Student: The target is a heavy-metal-associated domain-containing protein from Thermoplasmata: MVNTVLKIEGMMCEGCVSSVKSALEAVEGVSSAEVNLKKGTATVSHDNVPQEKLIGAVVDAGFRASVKKGLFS

The starting antibody Fv, numbered sequentially along each chain, is: VH: EVQLVESGAEVVKPGASVKMSCKASGYTSTNSVMHWIKQTPGQGLEWIGAIFTGNGFPSYTQKFKVKATLTSDKSSSTAYMQLSSLTSEDSAVYFCARGVYDLSGIEYYWGQGTSVTVSS VL: DIVMTQSPASLTVSLGQRATISCRASKSINFGDYDLVHWYQQRPGQPPKLLIYLGSNLLSGVPARFNGSGSGTDFTLNIHPVEEEDAATYYCQHKYNLPWTFGSGTKLEIK

Predicted complex (target, then binder):
């Protein structure tokens, strides 16, 4: 089980948090997503899902996403 | 195996409303995003908005915020788009689309399109 | 609004050769390590089909002869070698912010 932290822009309310969480948890191989509105991040627990899929799912949901640098470089 | 089947063509008068549907079948995943796209010969493709079937939360391009209303019904796996106050500029083909993110890759499914013709 | 300027408007390529389609965003659509550009194919009488997401990532079942490249504001879709079934209109789209705009399309014909 691997954790990936995403930086996410465009979340402005709790409805957005629910949408990001739902989008990430719909990706096969994702166990959970913890979304933090104030930090603009999502911590994704997954079974080696390629990061481009995680990012693609969030972008498809209407938000900007990238891997958050500086945590595990 | 996954299919998106849209409701049939509509011919309507200016000022009316139309509500079209997009039913997902062959798909067992719970939560997803259903997108709606408008295609016209002169303006090409325009993304209208999307709705999350899990929580019913819609998102819209500003141009369509008043024109379009997105809803969904989880029990029937059906998403809806209502267009209001129709004008000739709303005559177009309207597609629904949905992404599936599985272990084999990413699949993206489209409905066959719903043609709307606004005639005076 | 970010404008996606696509060129050429139409293109005729010999079977087996390379087709190159350009797309320019009116401002950068980069976020972190990714350019938020997607490429679509639409054959006559069919709905669009997503080929490439996040600049260069192929969807499942899309042949390796399709290649997306570029960064920042300038993006390219390459098809090599072109095959008969590639006759279609190709669109780019950004997903950086709303509205998610498309390019005006490039019609590819095979001779």
């Amino acid at each position: 089980m691997v954790n990936t932290v995403l930086k996410i822009e465009g979340m402005m309310c709790e409805g957005c948090v629910s949408s990001v969480k739902s989008a990430l948890e719909a990706v096969e191989g994702v166990s959970s997503a913890e979304v933090n509105l104030k930090k603009g991040t999502a911590t994704v627990s997954h079974d080696n899902v390629p990061q481009e899929k995680l990012i693609g799912a969030v972008v498809d949901a209407g938000f900007r996403a990238s891997v958050k640098k500086g945590l595990f470089s | 195996e996954v299919q998106l089947v849209e409701s049939g063509a509509e011919v309507v008068k200016p000022g009316a409303s139309v509500k079209m549907s997009c039913k997902a079948s062959g798909y067992t995943s719970t939560n997803s995003v259903m997108h709606w796209i408008k295609q016209t010969p002169g303006q090409g493709l325009e993304w209208i908005g999307a709705i999350f079937t899990g929580n019913g939360f819609p998102s819209y391009t500003q141009k369509f915020k008043v024109k379009a209303t997105l809803t969904s019904d989880k029990s029937s796996s059906t998403a809806y788009m209502q267009l209001s106050s129709l004008t000739s500029e709303d005559s177009a083909v309207y597609f629904c689309a949905r992404g599936v993110y599985d272990l084999s890759g990413i699949e993206y499914y489209w409905g066959q399109g719903t043609s709307v013709t606004v005639s005076s | 609004d970010i404008v996606m300027t696509q060129s050429p408007a139409s293109l005729t390529v010999s079977l087996g050769q390379r087709a190159t389609i350009s797309c320019r965003a009116s401002k950068s659509i980069n976020f972190g390590d990714y350019d938020l550009v997607h490429w679509y194919q639409q054959r006559p009488g069919q709905p669009p089909k997503l080929l490439i997401y996040l600049g260069s990532n192929l969807l499942s079942g899309v042949p390796a002869r399709f290649n997306g490249s570029g960064s920042g504001t300038d993006f390219t879709l390459n098809i090599h070698p072109v095959e008969e079934e590639d006759a279609a209109t190709y669109y780019c789209q950004h997903k950086y912010n709303l509205p998610w705009t498309f390019g005006s399309g490039t019609k590819l014909e095979i001779k």

All structures and outcomes here are predictions, not measurements.

What does heavy-chain G105R + light-chain Y96L do?

Tutor: It ranks worse, so the start remains the baseline. In CDR-H3, glycine grazes target K53, while arginine finds no lasting partner. In CDR-L3, leucine keeps tyrosine's packing and backbone hydrogen bond with target R64. Elsewhere, heavy-chain Y101 loses its hydrogen bond to target D60, but neither mutation can be singled out.

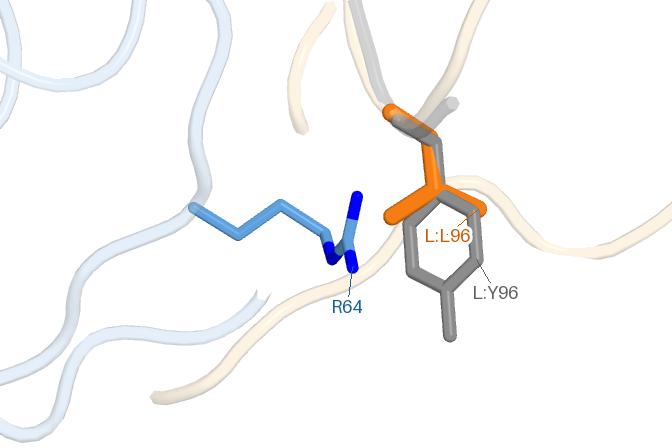
Light-chain Y96L beside target R64, with the old side chain gray, the new one orange and target residues blue. Dashes in these pictures mark polar contacts in a single prediction; only those that persist from model to model count as bonds in the text.

Student: And heavy-chain Y108R + light-chain L54V + light-chain Y96V?

Tutor: Predicted affinity is far lower. Originally, heavy-chain Y108 hydrogen-bonds to target D60, light-chain L54 rests on target E52 and I55, and light-chain Y96 lies against target R64. The mutant cannot be placed reliably on the target, so its contacts offer no explanation.

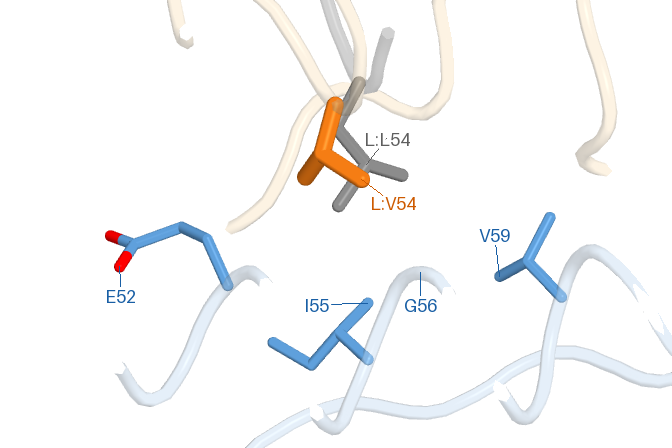
Light-chain L54V with target E52, I55, G56 and V59.

Student: What about heavy-chain I106V?

Tutor: This design ranks better and becomes the baseline. Valine is one carbon smaller than isoleucine, and both pack against target K53 from CDR-H3. Light-chain Y34 loses contact with target E52, which does not explain the gain.

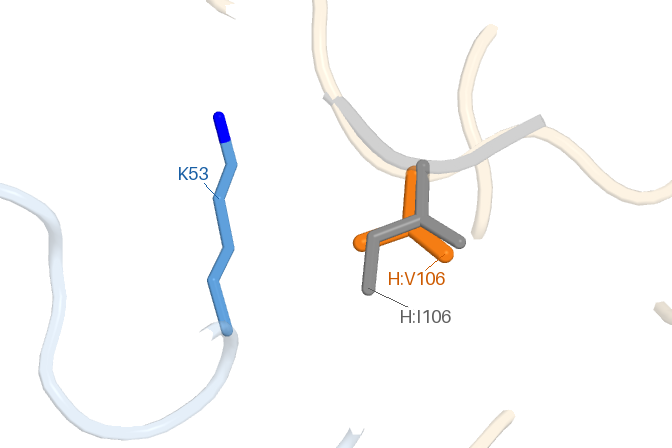
Heavy-chain I106V beside target K53.

Student: How does light-chain Y34M fare?

Tutor: Computed binding is about the same, so tyrosine stays. This CDR-L1 ring hydrogen-bonds to target Q51 and touches I55 and S66. Methionine gives up that bond and lies against target E52 and I55, where its flexible chain may compensate.

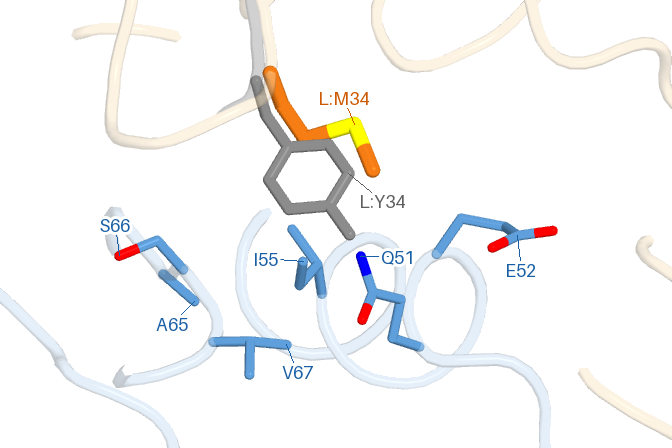
Light-chain Y34M among target Q51, E52, I55 and S66.

Student: What happens with light-chain Y96Q?

Tutor: It is predicted to impair binding. Glutamine only brushes target R64, losing both the packing and the backbone hydrogen bond. Since leucine keeps both, a sizeable nonpolar surface against the arginine probably helps position this loop.

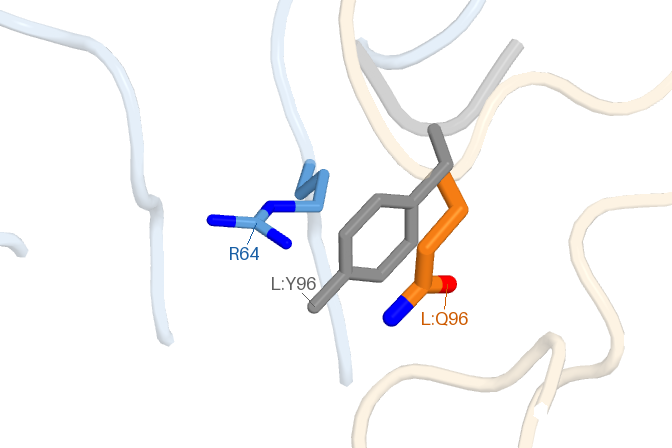
Light-chain Y96Q beside target R64.

Student: And heavy-chain H35Q?

Tutor: Computed binding goes down. The CDR-H1 histidine sits against target D60, hydrogen-bonding to its side chain and backbone. Glutamine can also donate hydrogen bonds, yet makes no stable contact, suggesting that the ring's geometry matters.

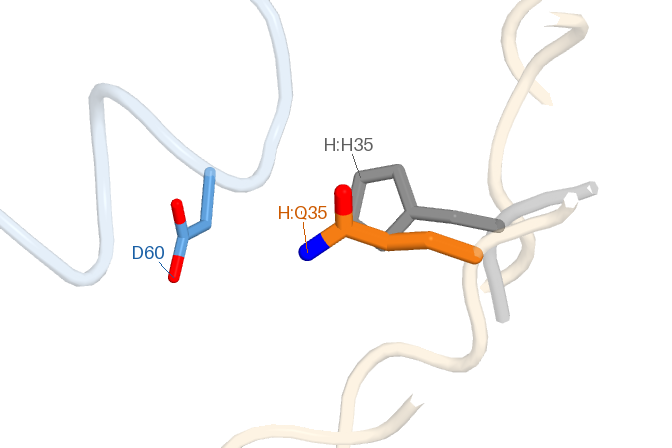
Heavy-chain H35Q beside target D60.

Student: What does heavy-chain Y108D + light-chain L36H give?

Tutor: It ranks lower. Aspartate loses tyrosine's hydrogen bond and packing with target D60, and the two negative charges may repel. In CDR-L1, histidine keeps leucine's contact with target R64 and adds V59. The aspartate looks the likelier cause, though this design does not isolate it.

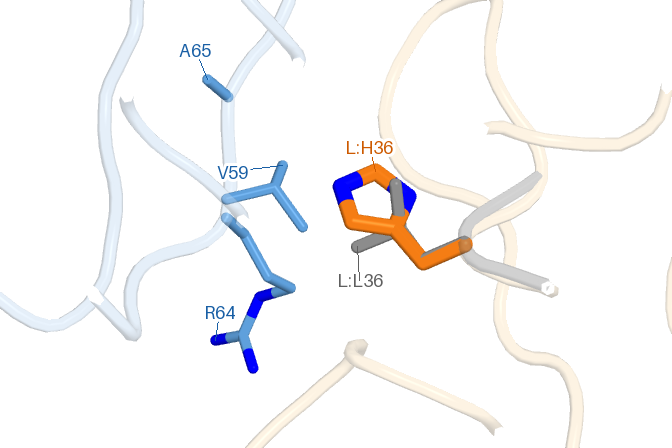
Light-chain L36H with target V59, R64 and A65.

Student: How about heavy-chain V33Y + heavy-chain Y101F + light-chain L36I?

Tutor: Predicted affinity is lower. The larger CDR-H1 tyrosine touches target A23 as well as A61, while heavy-chain F52 shifts from target S19 and A61 to S22, possibly through crowding. Heavy-chain F101 keeps the ring's packing but loses a hydrogen bond to the backbone of target G56. The isoleucine trades target R64 for V59. Any of these could contribute.

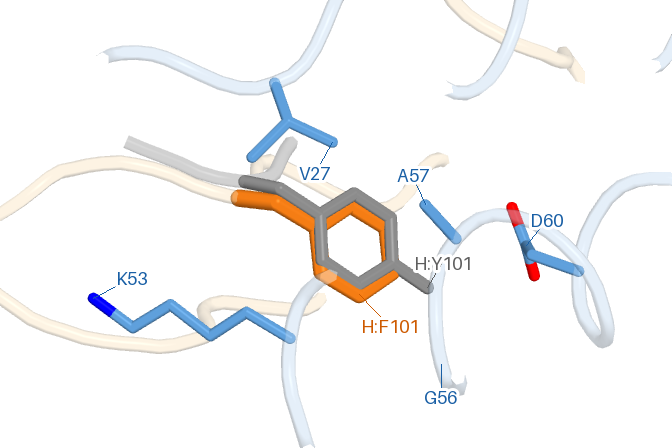
Heavy-chain Y101F among target V27, G56, A57 and D60.

Student: And heavy-chain F52V + light-chain L98Y?

Tutor: Computed binding goes up, and both mutations join the baseline. In CDR-H2, valine keeps target S19 but releases A61. In CDR-L3, where leucine has no lasting contact, tyrosine packs against target A61 and G62 and hydrogen-bonds to the backbone of D60 and A61. Its reach and hydroxyl plausibly help, although heavy-chain H35 loses its bond to the target D60 side chain, and the mutations are not separated.

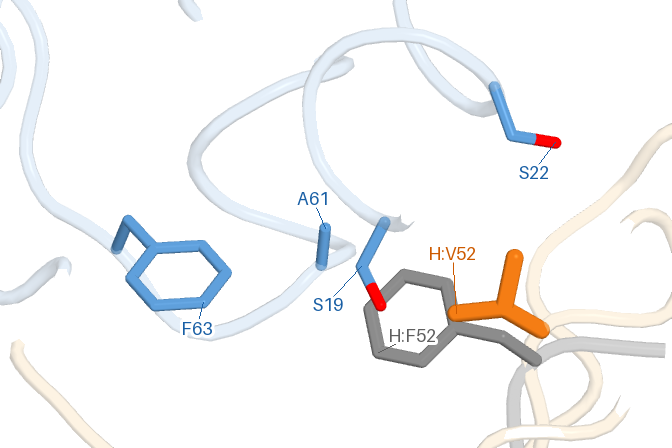
Heavy-chain F52V with target S19, S22, A61 and F63.

Student: What comes of heavy-chain S29T + heavy-chain L103D + light-chain F31I?

Tutor: The design ranks worse. Threonine, like serine, only skims target A26. In CDR-H3, aspartate replaces leucine's packing against target E28 with a nearby like charge, and a backbone bond to target K53 disappears. In CDR-L1, isoleucine keeps target E9 and R64 but loses A65 and S66. Both repulsion and reduced coverage may be costly.

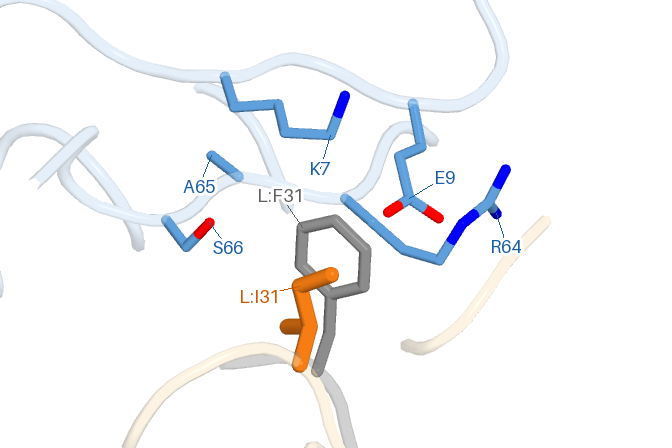
Light-chain F31I with target E9, R64, A65 and S66.

Student: What about heavy-chain F57L + heavy-chain G99N + light-chain N97Q?

Tutor: Predicted affinity is essentially unchanged, and the baseline stands. Leucine settles against target G15, which phenylalanine only grazes. The new asparagine hydrogen-bonds to target D60 and heavy-chain H35 regains its bond there, but heavy-chain Y101 loses its own, so the changes may cancel. Glutamine, like its predecessor, hardly reaches target G62 and R64.

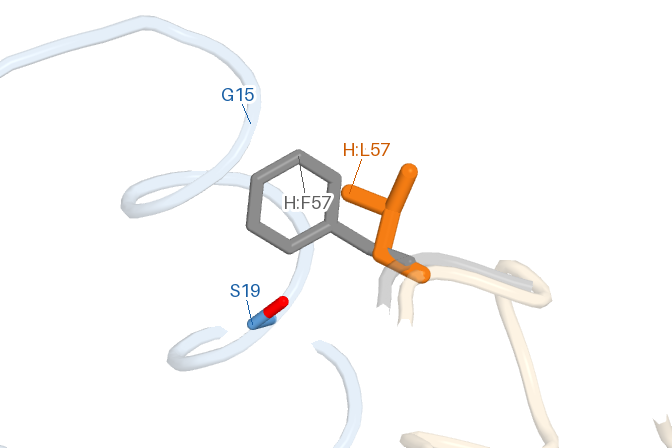
Heavy-chain F57L near target G15 and S19.

Student: And heavy-chain V33I + light-chain F31L + light-chain N57Y?

Tutor: Together they are predicted to impair binding. Isoleucine retains valine's contact with target A61, and the CDR-L2 tyrosine packs more fully against target E52 than asparagine does. Leucine, however, loses target E9 and S66. Both aliphatic replacements of light-chain F31 cover less of the target's strands, hinting that a flat ring suits them, though neither appears alone.

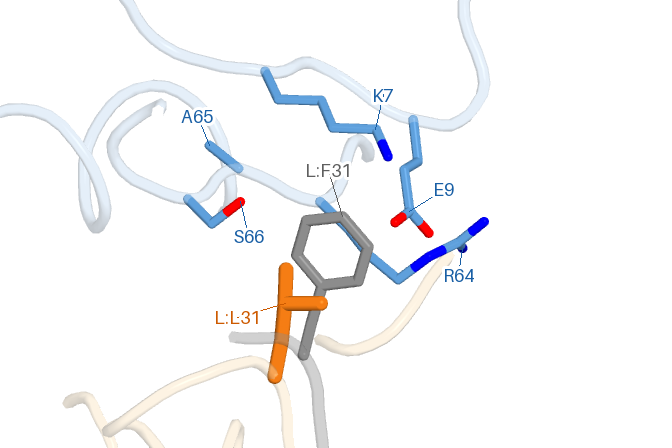
Light-chain F31L with target E9, R64, A65 and S66.

Student: How does heavy-chain D102Y + light-chain G32S + light-chain Y96L do?

Tutor: It ranks about level and is not carried forward. Tyrosine removes a like charge near target E28, but also the packing there, while the backbone bond to target K53 persists. Serine, like glycine, just brushes target S66. Leucine again preserves the contacts with target R64, so it may be tolerated.

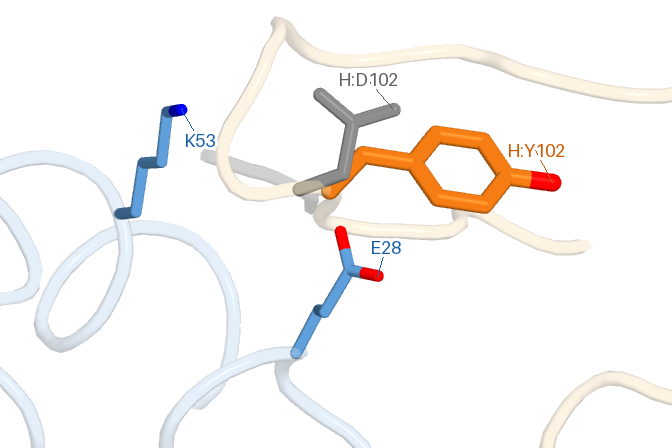
Heavy-chain D102Y with target E28 and K53.

Student: What about heavy-chain Y101F + heavy-chain D102L + light-chain N97D?

Tutor: Predicted affinity is higher, making this the baseline. Phenylalanine gives up hydrogen bonds to target G56 and D60 but keeps most of the ring's packing, and heavy-chain H35 regains its bond to the D60 side chain. Light-chain Y98 loses its hydrogen bonds. Leucine removes the negative charge beside target E28, while the new aspartate only grazes target R64. Charge relief may help, but the design with heavy-chain D102Y offers that too without gaining, so the credit belongs to the combination.

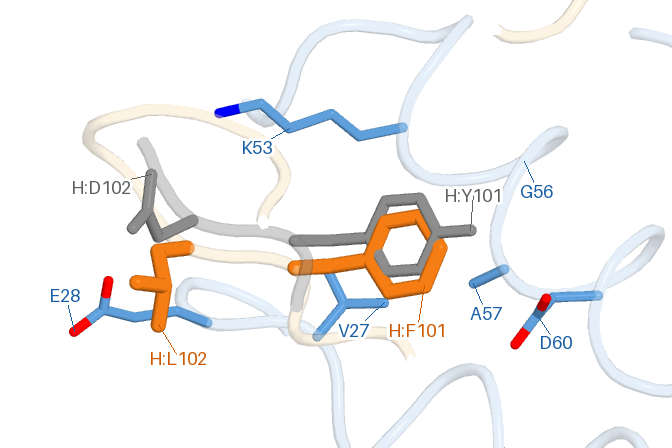
Heavy-chain Y101F + heavy-chain D102L among target V27, E28, K53, G56, A57 and D60.

Student: And heavy-chain Y108R + light-chain W100F?

Tutor: Computed binding goes down sharply. Arginine loses tyrosine's hold on target D60 and finds nothing stable instead. In CDR-L3, phenylalanine still touches target D60 but, being smaller than tryptophan, no longer covers G62.

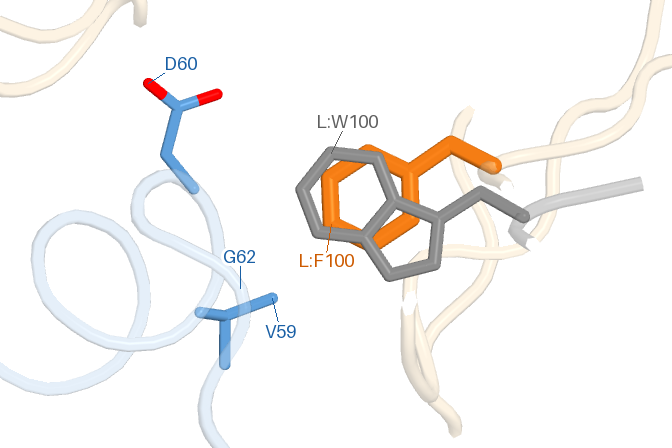
Light-chain W100F with target V59, D60 and G62.

Student: What does heavy-chain Y108R do alone?

Tutor: It ranks far lower, so this mutation suffices for a large loss. Tyrosine's hydrogen bond and packing with target D60 vanish, and heavy-chain H35 also loses its packing and side-chain bond there. Despite its opposite charge, arginine forms no salt bridge. Aspartate makes no steady contact here either, suggesting that the site needs a well-placed ring and hydroxyl more than a charge.

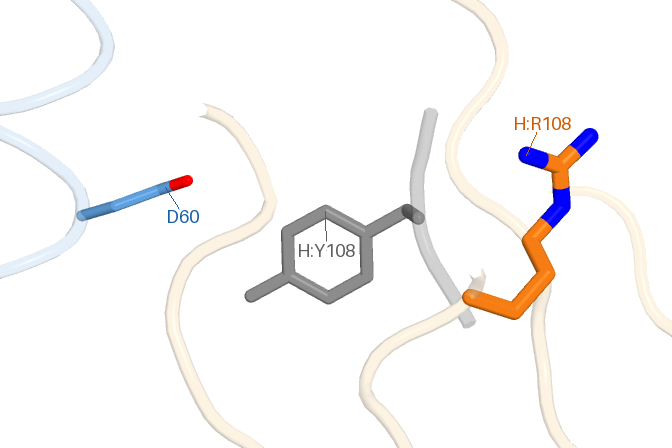
Heavy-chain Y108R beside target D60.

Student: Which design is best overall?

Tutor: The one carrying heavy-chain F52V + Y101F + D102L + I106V and light-chain N97D + L98Y. It ranks far better than the start, and its interface is confidently predicted. Its sequence is: VH: EVQLVESGAEVVKPGASVKMSCKASGYTSTNSVMHWIKQTPGQGLEWIGAIVTGNGFPSYTQKFKVKATLTSDKSSSTAYMQLSSLTSEDSAVYFCARGVFLLSGVEYYWGQGTSVTVSS VL: DIVMTQSPASLTVSLGQRATISCRASKSINFGDYDLVHWYQQRPGQPPKLLIYLGSNLLSGVPARFNGSGSGTDFTLNIHPVEEEDAATYYCQHKYDYPWTFGSGTKLEIK

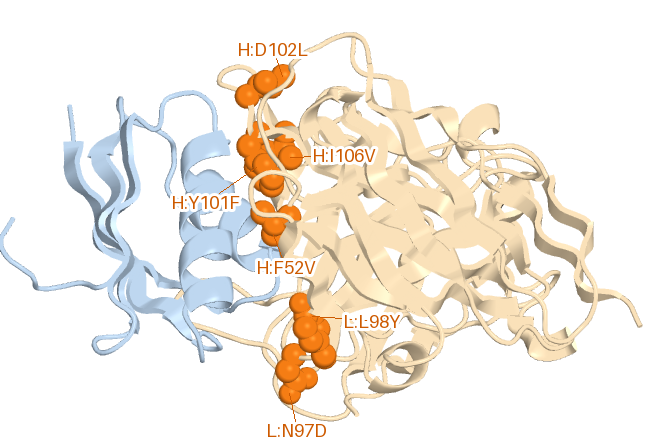
The final complex, with the target pale blue, the binder pale orange and side chains that differ from the start as orange spheres.

Student: What does this target want from a binder?

Tutor: The predictions favor surrounding target D60 with rings and hydrogen-bond donors. Heavy-chain Y108 and H35 have the clearest support, joined by heavy-chain F101, light-chain W100 and a salt bridge from light-chain K95.

Around target R64, they favor an aromatic ring at light-chain 31 and tyrosine, or perhaps leucine, at light-chain 96. Valine is preferred to isoleucine at heavy-chain 106, against target K53. With support only from combinations, they also favor tyrosine at light-chain 98 paired with valine at heavy-chain 52, and leucines at heavy-chain 102 and 103, where the loop's backbone bonds to target E28 and K53.

They argue against glutamine at heavy-chain 35 or light-chain 96, probably against acidic side chains beside target E28, and most strongly against trading heavy-chain Y108 for arginine.